The target was a domain annotated as a tyrosine-specific protein phosphatase, from an unclassified member of Candidatus Sumerlaeota. Enzymes of this family remove phosphate from phosphorylated proteins, using a cysteine in a conserved loop.

Target sequence: MLRNFRFLIKNELAGMGHPGDRHRLAETLCALRQEGIGAIVSLDEEGLPDDVVAQHGFVYRHYPIDDFCAPTLEQAGAFVRFVDEQLADGRAVVAHCWAGIGRTGTMLACYLIHRGQSAGEAQRKVRRLGGIESREQEQFLREFEQAWRNEPSGRTDPGDEPDRRVET

The binder was a minibinder of 74 residues. It was modelled against a site built from several separate stretches of the target: the N-terminal residues Met1 to Asn4, the loop from His18 to His23 with the start of the helix behind it (Arg24 and Glu27), Asp67 and Phe68, the catalytic loop around Trp98, Ala99 and Ile101, and Gly130 with Glu133. The site thus offers both positive and negative charges, plus exposed aromatic and aliphatic surface.

Starting binder sequence: MSEFYDYVIEVTDDDGNTITLELDKKEVKYLKKRLKKGKLTPPAMLMYADASPDNKKNAGKALEQFKEKLKKIQ

Co-folded model of the target and the binder:
Amino acid sequence: MLRNFRFLIKNELAGMGHPGDRHRLAETLCALRQEGIGAIVSLDEEGLPDDVVAQHGFVYRHYPIDDFCAPTLEQAGAFVRFVDEQLADGRAVVAHCWAGIGRTGTMLACYLIHRGQSAGEAQRKVRRLGGIESREQEQFLREFEQAWRNEPSGRTDPGDEPDRRVET
Amino acid sequence: MSEFYDYVIEVTDDDGNTITLELDKKEVKYLKKRLKKGKLTPPAMLMYADASPDNKKNAGKALEQFKEKLKKIQ
């Protein structure tokens, strides 16, 4: 069975606990397929066996994060872009760590920030999936929000004209 | 017990309700790691239970029982 599987964004992005050891993993992967998941992100240090995940037809990414720690800005950026890419290809994404809280909640919150929510709003929304587990993770959400708003592709300027006058 | 889990641990919450945790070997190893670090909390334990974590806010008795039973697994 799926450990604490819940969609943060229905049919698009979910969080869960670890998919299980090798005895359970095949059953977990089949159940994820039934939920409409096409891509899996591992956030624990070890990740999943690549060959088994690929054998079941999933797109797979591994961003290892120590327990109770925050991701790097590079990892969070890669995660949110990966989610966008998978959704554009029609694949819902699940992220997991061990308990399905903390590291998973942090990365899911980063995706909400990427979509325009504040760090505070994103943190409140991931509480339904168990939230985050450390002050370092909470502080990282604010850091990610500030860094992401400074990205040229992510910045939104109200009232700007849509013409070619928008320069660097 | 499902054919996919290696351990069944039963504990009792403050109201006398039974909480059942079915765990595989990797989950036991991870939870023992949290125990050694002093970071095994009721919310973390309840993620592995047959009940919603949000419904077990005062599971102190259950957690202490779980810690003792977890230590006995080799």

Structures and outcomes alike were computed with a structural model; they are likely, but none has been verified by experiment. Each mutant was built on the best-ranked design so far, called the reference, and compared with it.

Mutant 1: Asp24Lys, Tyr30Glu and Asp54Tyr

This mutant combined Asp24Lys, Tyr30Glu and Asp54Tyr, and it ranked far worse than the reference. In the starting design, the side chain of Asp24, in a loop, formed a salt bridge with the target's Arg24 and a hydrogen bond to the backbone of the target's Asp21. Tyr30, on helix 1, packed against the target's Trp98 and hydrogen-bonded to its Asp67. Asp54 had no steady contact. The model gave no trustworthy placement for the mutant, so its new contacts cannot be read. Reversing the charge at position 24, opposite an arginine, is a plausible cause, but the three replacements were not separated. The reference was unchanged.

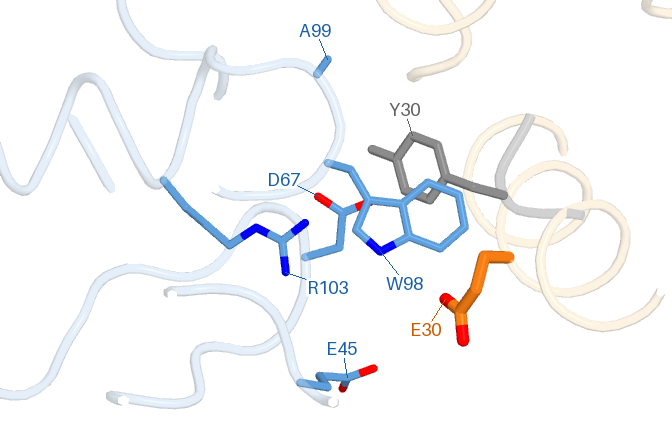
Tyr30Glu, with the old side chain in gray, the new one in orange and target residues, including Asp67 and Trp98, in blue. Throughout, dashed lines are the polar contacts of just the one model drawn; some don't hold up in repeat predictions, and the text doesn't count them.

Mutant 2: Pro43Lys and Gly60Glu

Pro43Lys and Gly60Glu were introduced together, and the pair ranked better than the reference. Pro43, on helix 2, had made no steady contact with the target. Lys43 packed against the target's Ile101 and Gly130, and its side chain hydrogen-bonded to the backbone of Gly130. Residue 60, on helix 3, touched nothing on the target before or after. The longer, polar lysine probably helped by reaching a surface that proline had left unused, although a contribution from Gly60Glu cannot be excluded. Both replacements were carried forward in the new reference.

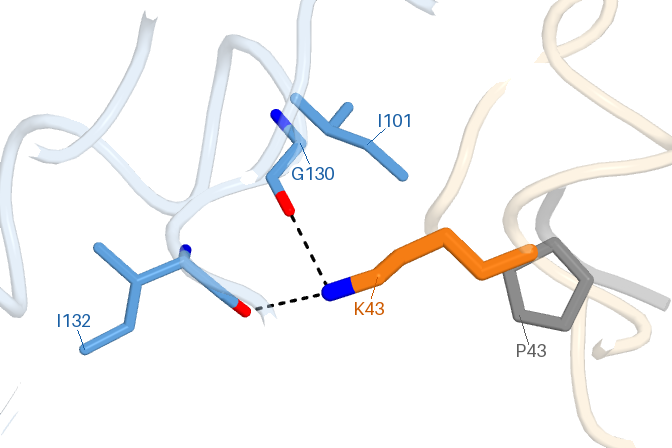
Pro43Lys beside the target's Ile101, Gly130 and Ile132.

Mutant 3: Val11Leu

Val11Leu, a single replacement on strand 1, ranked about the same as the reference. Neither valine nor leucine made a steady contact with the target. Both are aliphatic and differ little in size, so a neutral result is unsurprising at a position away from the interface. The replacement was not kept.

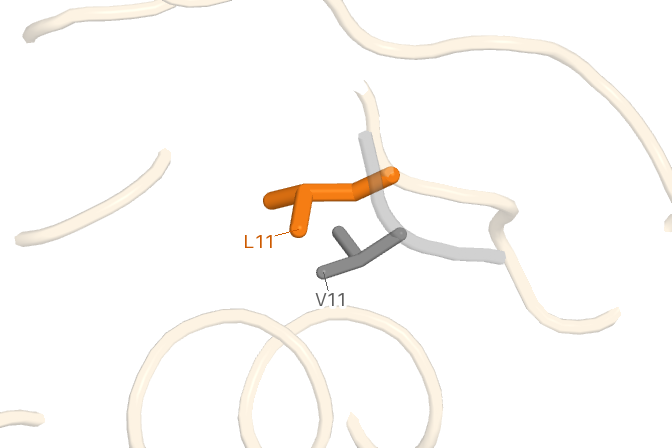
Val11Leu on strand 1, with no target residue close enough to be drawn.

Mutant 4: Glu27Lys and Ala51Met

With Glu27Lys and Ala51Met together, the design was far inferior by the score. Glu27, on helix 1, had formed salt bridges with two target arginines, Arg3 and Arg24, whereas Ala51, in a loop, had no steady contact. The mutant's predicted placement was too uncertain to interpret. A lysine at position 27 would put a positive charge where the target is already positive, which probably accounts for much of the loss, though Ala51Met was not tested apart from it. The reference stood.

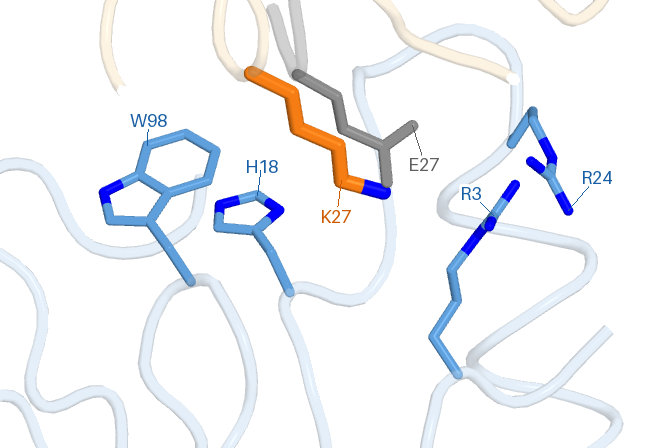
Glu27Lys near the target's Arg3, His18, Arg24 and Trp98.

Mutant 5: Leu23Ile, Asp24Pro and Tyr48Lys

Leu23Ile, Asp24Pro and Tyr48Lys together ranked far worse. Leu23, on strand 2, had only grazed the target's Arg3. Asp24 held its salt bridge with the target's Arg24 and its hydrogen bond to the backbone of Asp21. Tyr48, on helix 2, packed against the target's Arg3 and Ala99, and its own backbone hydrogen-bonded to Arg3. No reliable arrangement was predicted for the mutant. Proline cannot replace the charge of Asp24, which may have contributed, but the result belongs to all three replacements. None was retained.

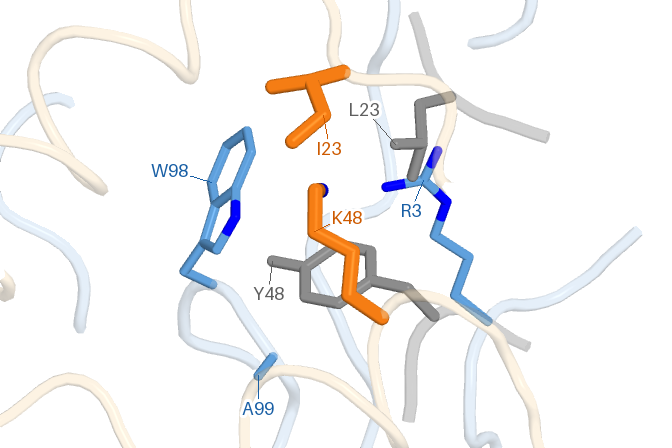
Tyr48Lys and Leu23Ile, with the target's Arg3, Trp98 and Ala99.

Mutant 6: Glu27Arg and Ala51Thr

Glu27Arg, made together with Ala51Thr, also ranked far worse than the reference. Once more, the salt bridges from Glu27 to the target's Arg3 and Arg24 were at stake, while position 51 had no steady contact to lose. The model was again unsure how the mutant would sit on the target. Arginine, like lysine, would probably be repelled by the two target arginines. Ala51Thr leaves some doubt about the share due to position 27, and the reference did not change.

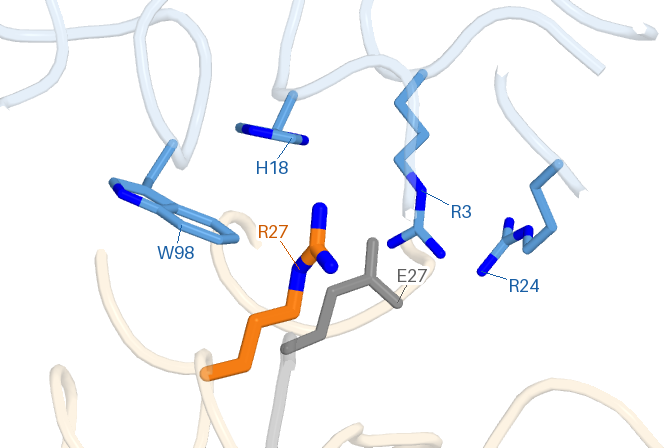
Glu27Arg near the target's Arg3, His18, Arg24 and Trp98.

Mutant 7: Glu27Thr

Glu27Thr, made alone, was far inferior to the reference by the score. This mutant isolated position 27: no other replacement could share the blame. Threonine is small, polar and uncharged, so it could not form the salt bridges that Glu27 had made with the target's Arg3 and Arg24. Losing that negative charge, even without adding a positive one, was probably costly. No confident placement was available to show what threonine did instead. Glu27 remained in the reference.

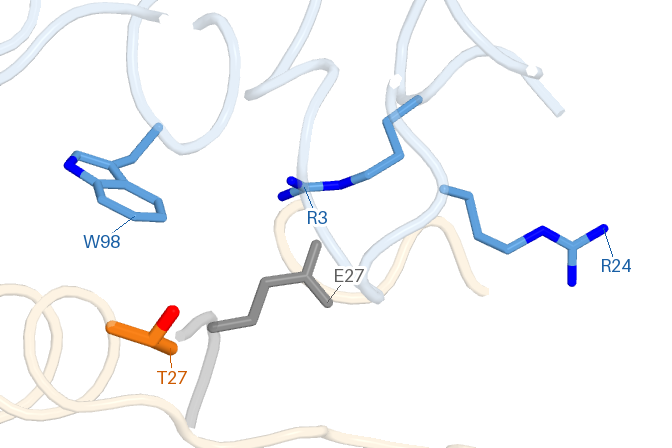
Glu27Thr near the target's Arg3, Arg24 and Trp98.

Mutant 8: Ile19His, Lys26Leu and Ala44Leu

The combination of Ile19His, Lys26Leu and Ala44Leu ranked better than the reference. Residue 19, on strand 2, had no steady contact in either design. On helix 1, Lys26 had packed against the target's Asp21 and Trp98 and formed a salt bridge with its Glu46; Leu26 kept the packing but gave up the salt bridge. On helix 2, the slight touch of Ala44 on the target's Ile101 became an equally slight touch of Leu44 on Ala99. Leucine's nonpolar side chain may suit Trp98 better than lysine did, but the gain cannot be assigned to one replacement. All three entered the new reference.

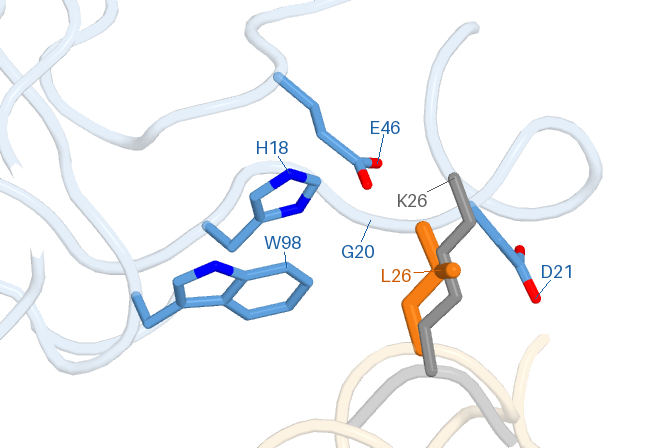
Lys26Leu among the target's His18, Gly20, Asp21, Glu46 and Trp98.

Mutant 9: Leu23Lys, Asp24Glu and Leu44Arg

Leu23Lys, Asp24Glu and Leu44Arg, introduced together, ranked far worse. In the reference, Leu23 lightly touched the target's Arg3, Asp24 engaged Arg24 and Asp21, and Leu44 brushed against Ala99. The mutant had no dependable predicted placement. Asp24Glu preserved the negative charge, so charge loss at that position cannot be the explanation. Leu23Lys would bring a positive charge near the target's Arg3, a possible cause, but the three effects remained entangled. The reference was kept.

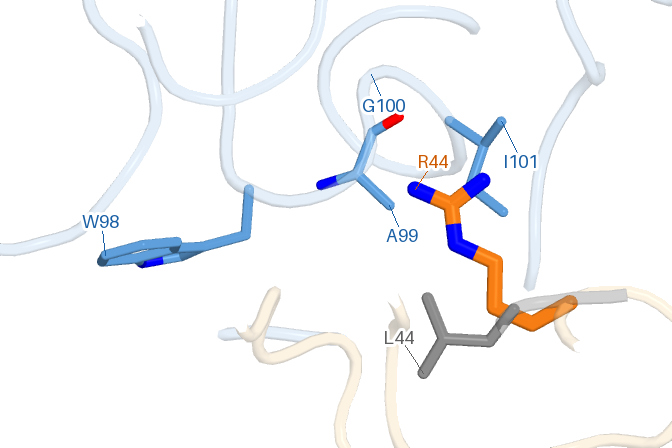
Leu44Arg, laid onto the earlier design's pose, near the target's Trp98, Ala99, Gly100 and Ile101.

Mutant 10: Glu27Leu

Glu27Leu, a single replacement, ranked far worse than the reference. This time the model did place the mutant on the target. Leu27 packed against the target's Trp98, but both salt bridges, to Arg3 and Arg24, were gone. Asp24 also lost its hydrogen bond to the backbone of the target's Asp21, and the binder's Asp6 no longer sat close to that like-charged residue. The new nonpolar contact probably could not make up for the missing negative charge. Glu27 was retained.

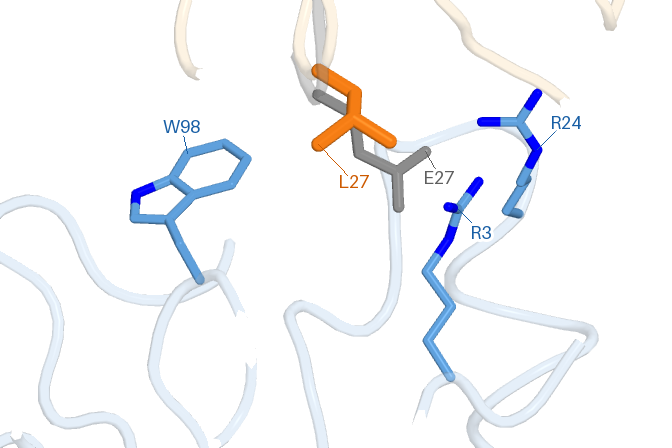
Glu27Leu with the target's Arg3, Arg24 and Trp98.

Mutant 11: Leu23Ile, Leu26Pro and Tyr30Glu

Leu23Ile, Leu26Pro and Tyr30Glu together were far inferior to the reference by the score. Ile23 kept the faint touch on the target's Arg3, and Pro26 still packed against Asp21 and Trp98. Glu30 stayed against Trp98 as Tyr30 had, but its negative charge now lay close to the target's Asp67. Asp24 lost both its packing on Asp21 and its hydrogen bond to that residue's backbone. Repulsion between Glu30 and Asp67 is one likely cost; the shares of the three replacements are unknown. None was carried forward.

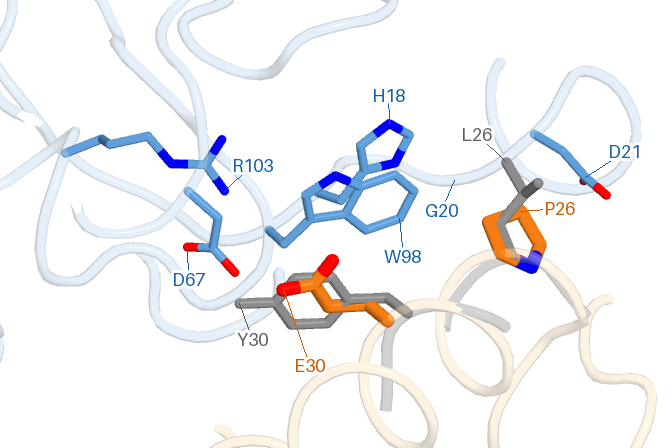
Leu26Pro and Tyr30Glu among target residues that include Asp21, Asp67 and Trp98.

Mutant 12: Met47Ile

Met47Ile, made alone on helix 2, ranked better than the reference. Both side chains packed against the target's Asn4 and Ile101, and the only listed change elsewhere was that Lys43 no longer packed on Gly130. The contacts therefore do not explain the improvement. Both residues are nonpolar, so the character of the patch was preserved. Ile47 became part of the new reference.

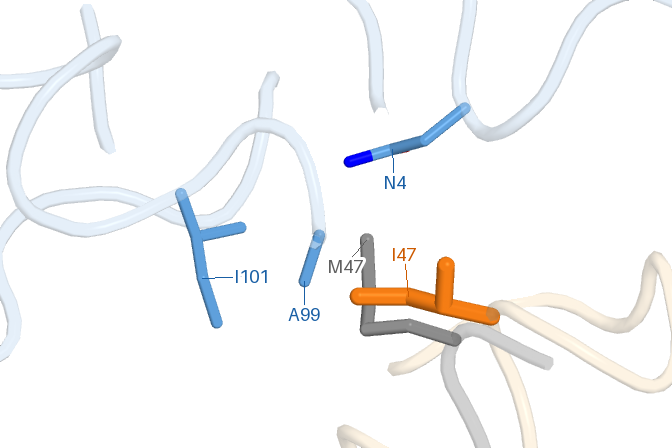
Met47Ile beside the target's Asn4, Ale99 and Ile101.

Mutant 13: Asp24Lys

Asp24Lys, now tested alone, ranked worse than the reference, a plain loss rather than a large one. Lys24 packed against the target's Arg24, but the salt bridge to that arginine and the contacts with Asp21 had disappeared. Nearby, Tyr5 lost its packing on Arg24 and Glu27 its salt bridge there, while the backbone of Phe4 gained a hydrogen bond to the same residue. Placing two positive charges together was probably unfavorable. Asp24 stayed in the reference.

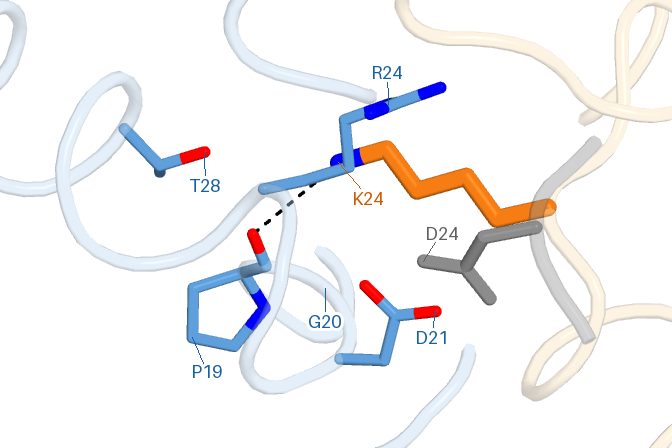
Asp24Lys near the target's Pro19, Gly20, Asp21, Arg24 and Thr28.

Mutant 14: Leu26Lys and Ile47Met

Leu26Lys and Ile47Met, which restored the starting residues at both positions, ranked worse together than the reference. Lys26 recovered its salt bridge with the target's Glu46 while still packing against Asp21 and Trp98. Met47 covered the same Asn4 and Ile101 as Ile47. Phe4 also gained packing on the target's His23, and Tyr30 a hydrogen bond to Asp67. The contacts do not explain why a design with these additions was inferior. The loss agrees with the earlier preference for isoleucine at position 47, but the part played by position 26 is unresolved. The reference was unchanged.

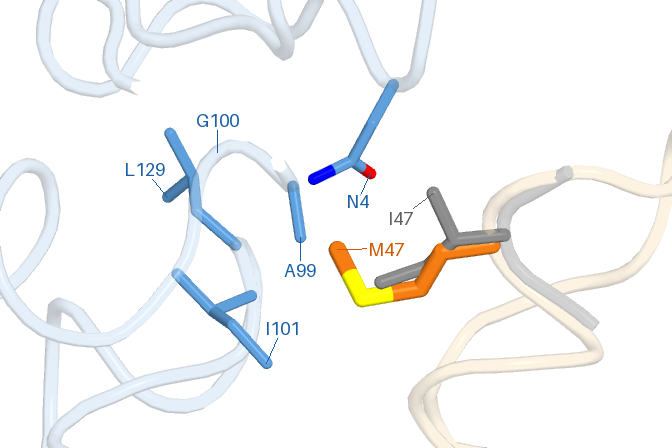
Ile47Met with the target's Asn4, Ala99, Gly100, Ile101 and Leu129.

Mutant 15: Asp6Gln and Tyr30Arg

Asp6Gln and Tyr30Arg together ranked far worse. Asp6, on strand 1, had sat near the target's like-charged Asp21, and Tyr30 had packed against Trp98. The mutant's placement could not be predicted with confidence. Arginine would not repel Asp67 as glutamate might, so repulsion cannot explain both replacements tried at position 30. Loss of the aromatic ring beside Trp98 could apply to both, although neither was tested alone. Asp6 and Tyr30 were kept.

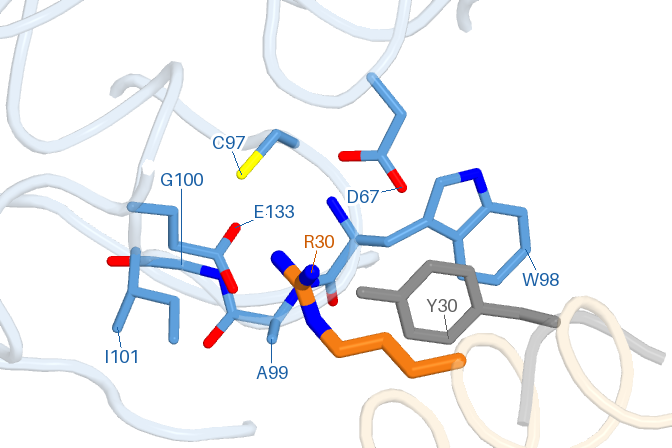
Tyr30Arg, laid onto the earlier design's pose, near target residues that include Asp67, Trp98 and Glu133.

Mutant 16: Glu27Leu

Glu27Leu was repeated alone, this time with Ile47 in the reference, and again ranked far worse. Leu27 made only marginal contact with the target's Arg3 and Trp98, and both salt bridges were lost. Asp24 lost its packing and hydrogen bond at Asp21. The backbone of Tyr48 lost its hydrogen bond to Arg3, although its side chain gained one to the backbone of Ala99. As before, an uncharged residue probably left the two target arginines without a partner. The reference did not change.

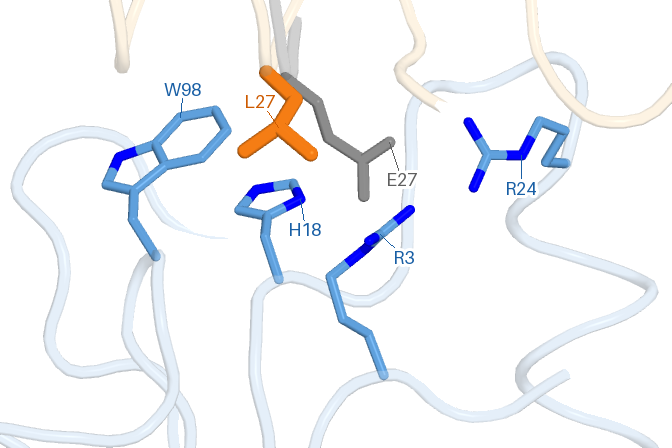
Glu27Leu near the target's Arg3, His18, Arg24 and Trp98.

The best design overall

The best-ranked design was mutant 12, which carried Ile19His, Lys26Leu, Pro43Lys, Ala44Leu, Met47Ile and Gly60Glu. It ranked far better than the starting design, and its interface was predicted with confidence.

Final binder sequence: MSEFYDYVIEVTDDDGNTHTLELDKLEVKYLKKRLKKGKLTPKLMLIYADASPDNKKNAEKALEQFKEKLKKIQ

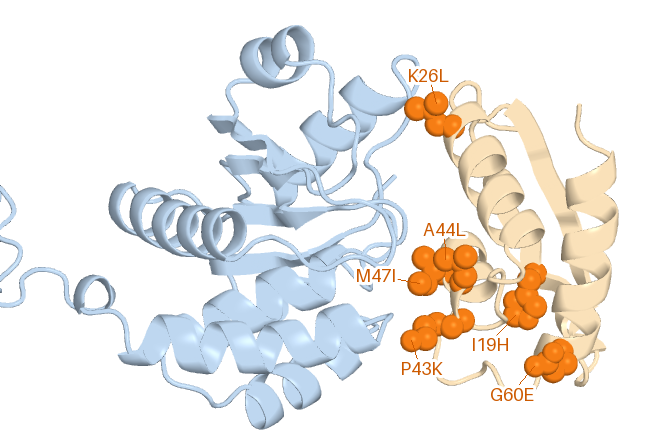
The whole final complex, with the target in pale blue, the binder in pale orange and the side chains that differ from the start as orange spheres.

What this target wants from a binder

The predictions most clearly favor a glutamate at binder position 27, facing the target's Arg3 and Arg24. Threonine and leucine each ranked far worse alone, as did lysine and arginine in company, so both neutral and positive side chains are best avoided there. At position 24, beside the target's Arg24 and Asp21, aspartate is favored over lysine; glutamate and proline were tried only within losing combinations and remain open questions.

Against the target's Trp98, the predictions favor keeping tyrosine at position 30, with the caution that glutamate and arginine were never tested alone. Leucine at position 26 suits the same surface, but its benefit was not isolated. Near Asn4 and Ile101, a nonpolar residue is favored at position 47, with isoleucine ahead of methionine. Lysine at position 43 appears useful for reaching Gly130, though it arrived together with Gly60Glu.

Arg34, paired with the target's Asp67 and Glu133, and Lys39, against Phe68, are part of the predicted interface but were never varied, so their importance is unknown. More contacts did not always mean a better rank. The safest course is to match charge to charge around the two arginines, keep nonpolar and aromatic surface near the catalytic loop, and test combined replacements singly.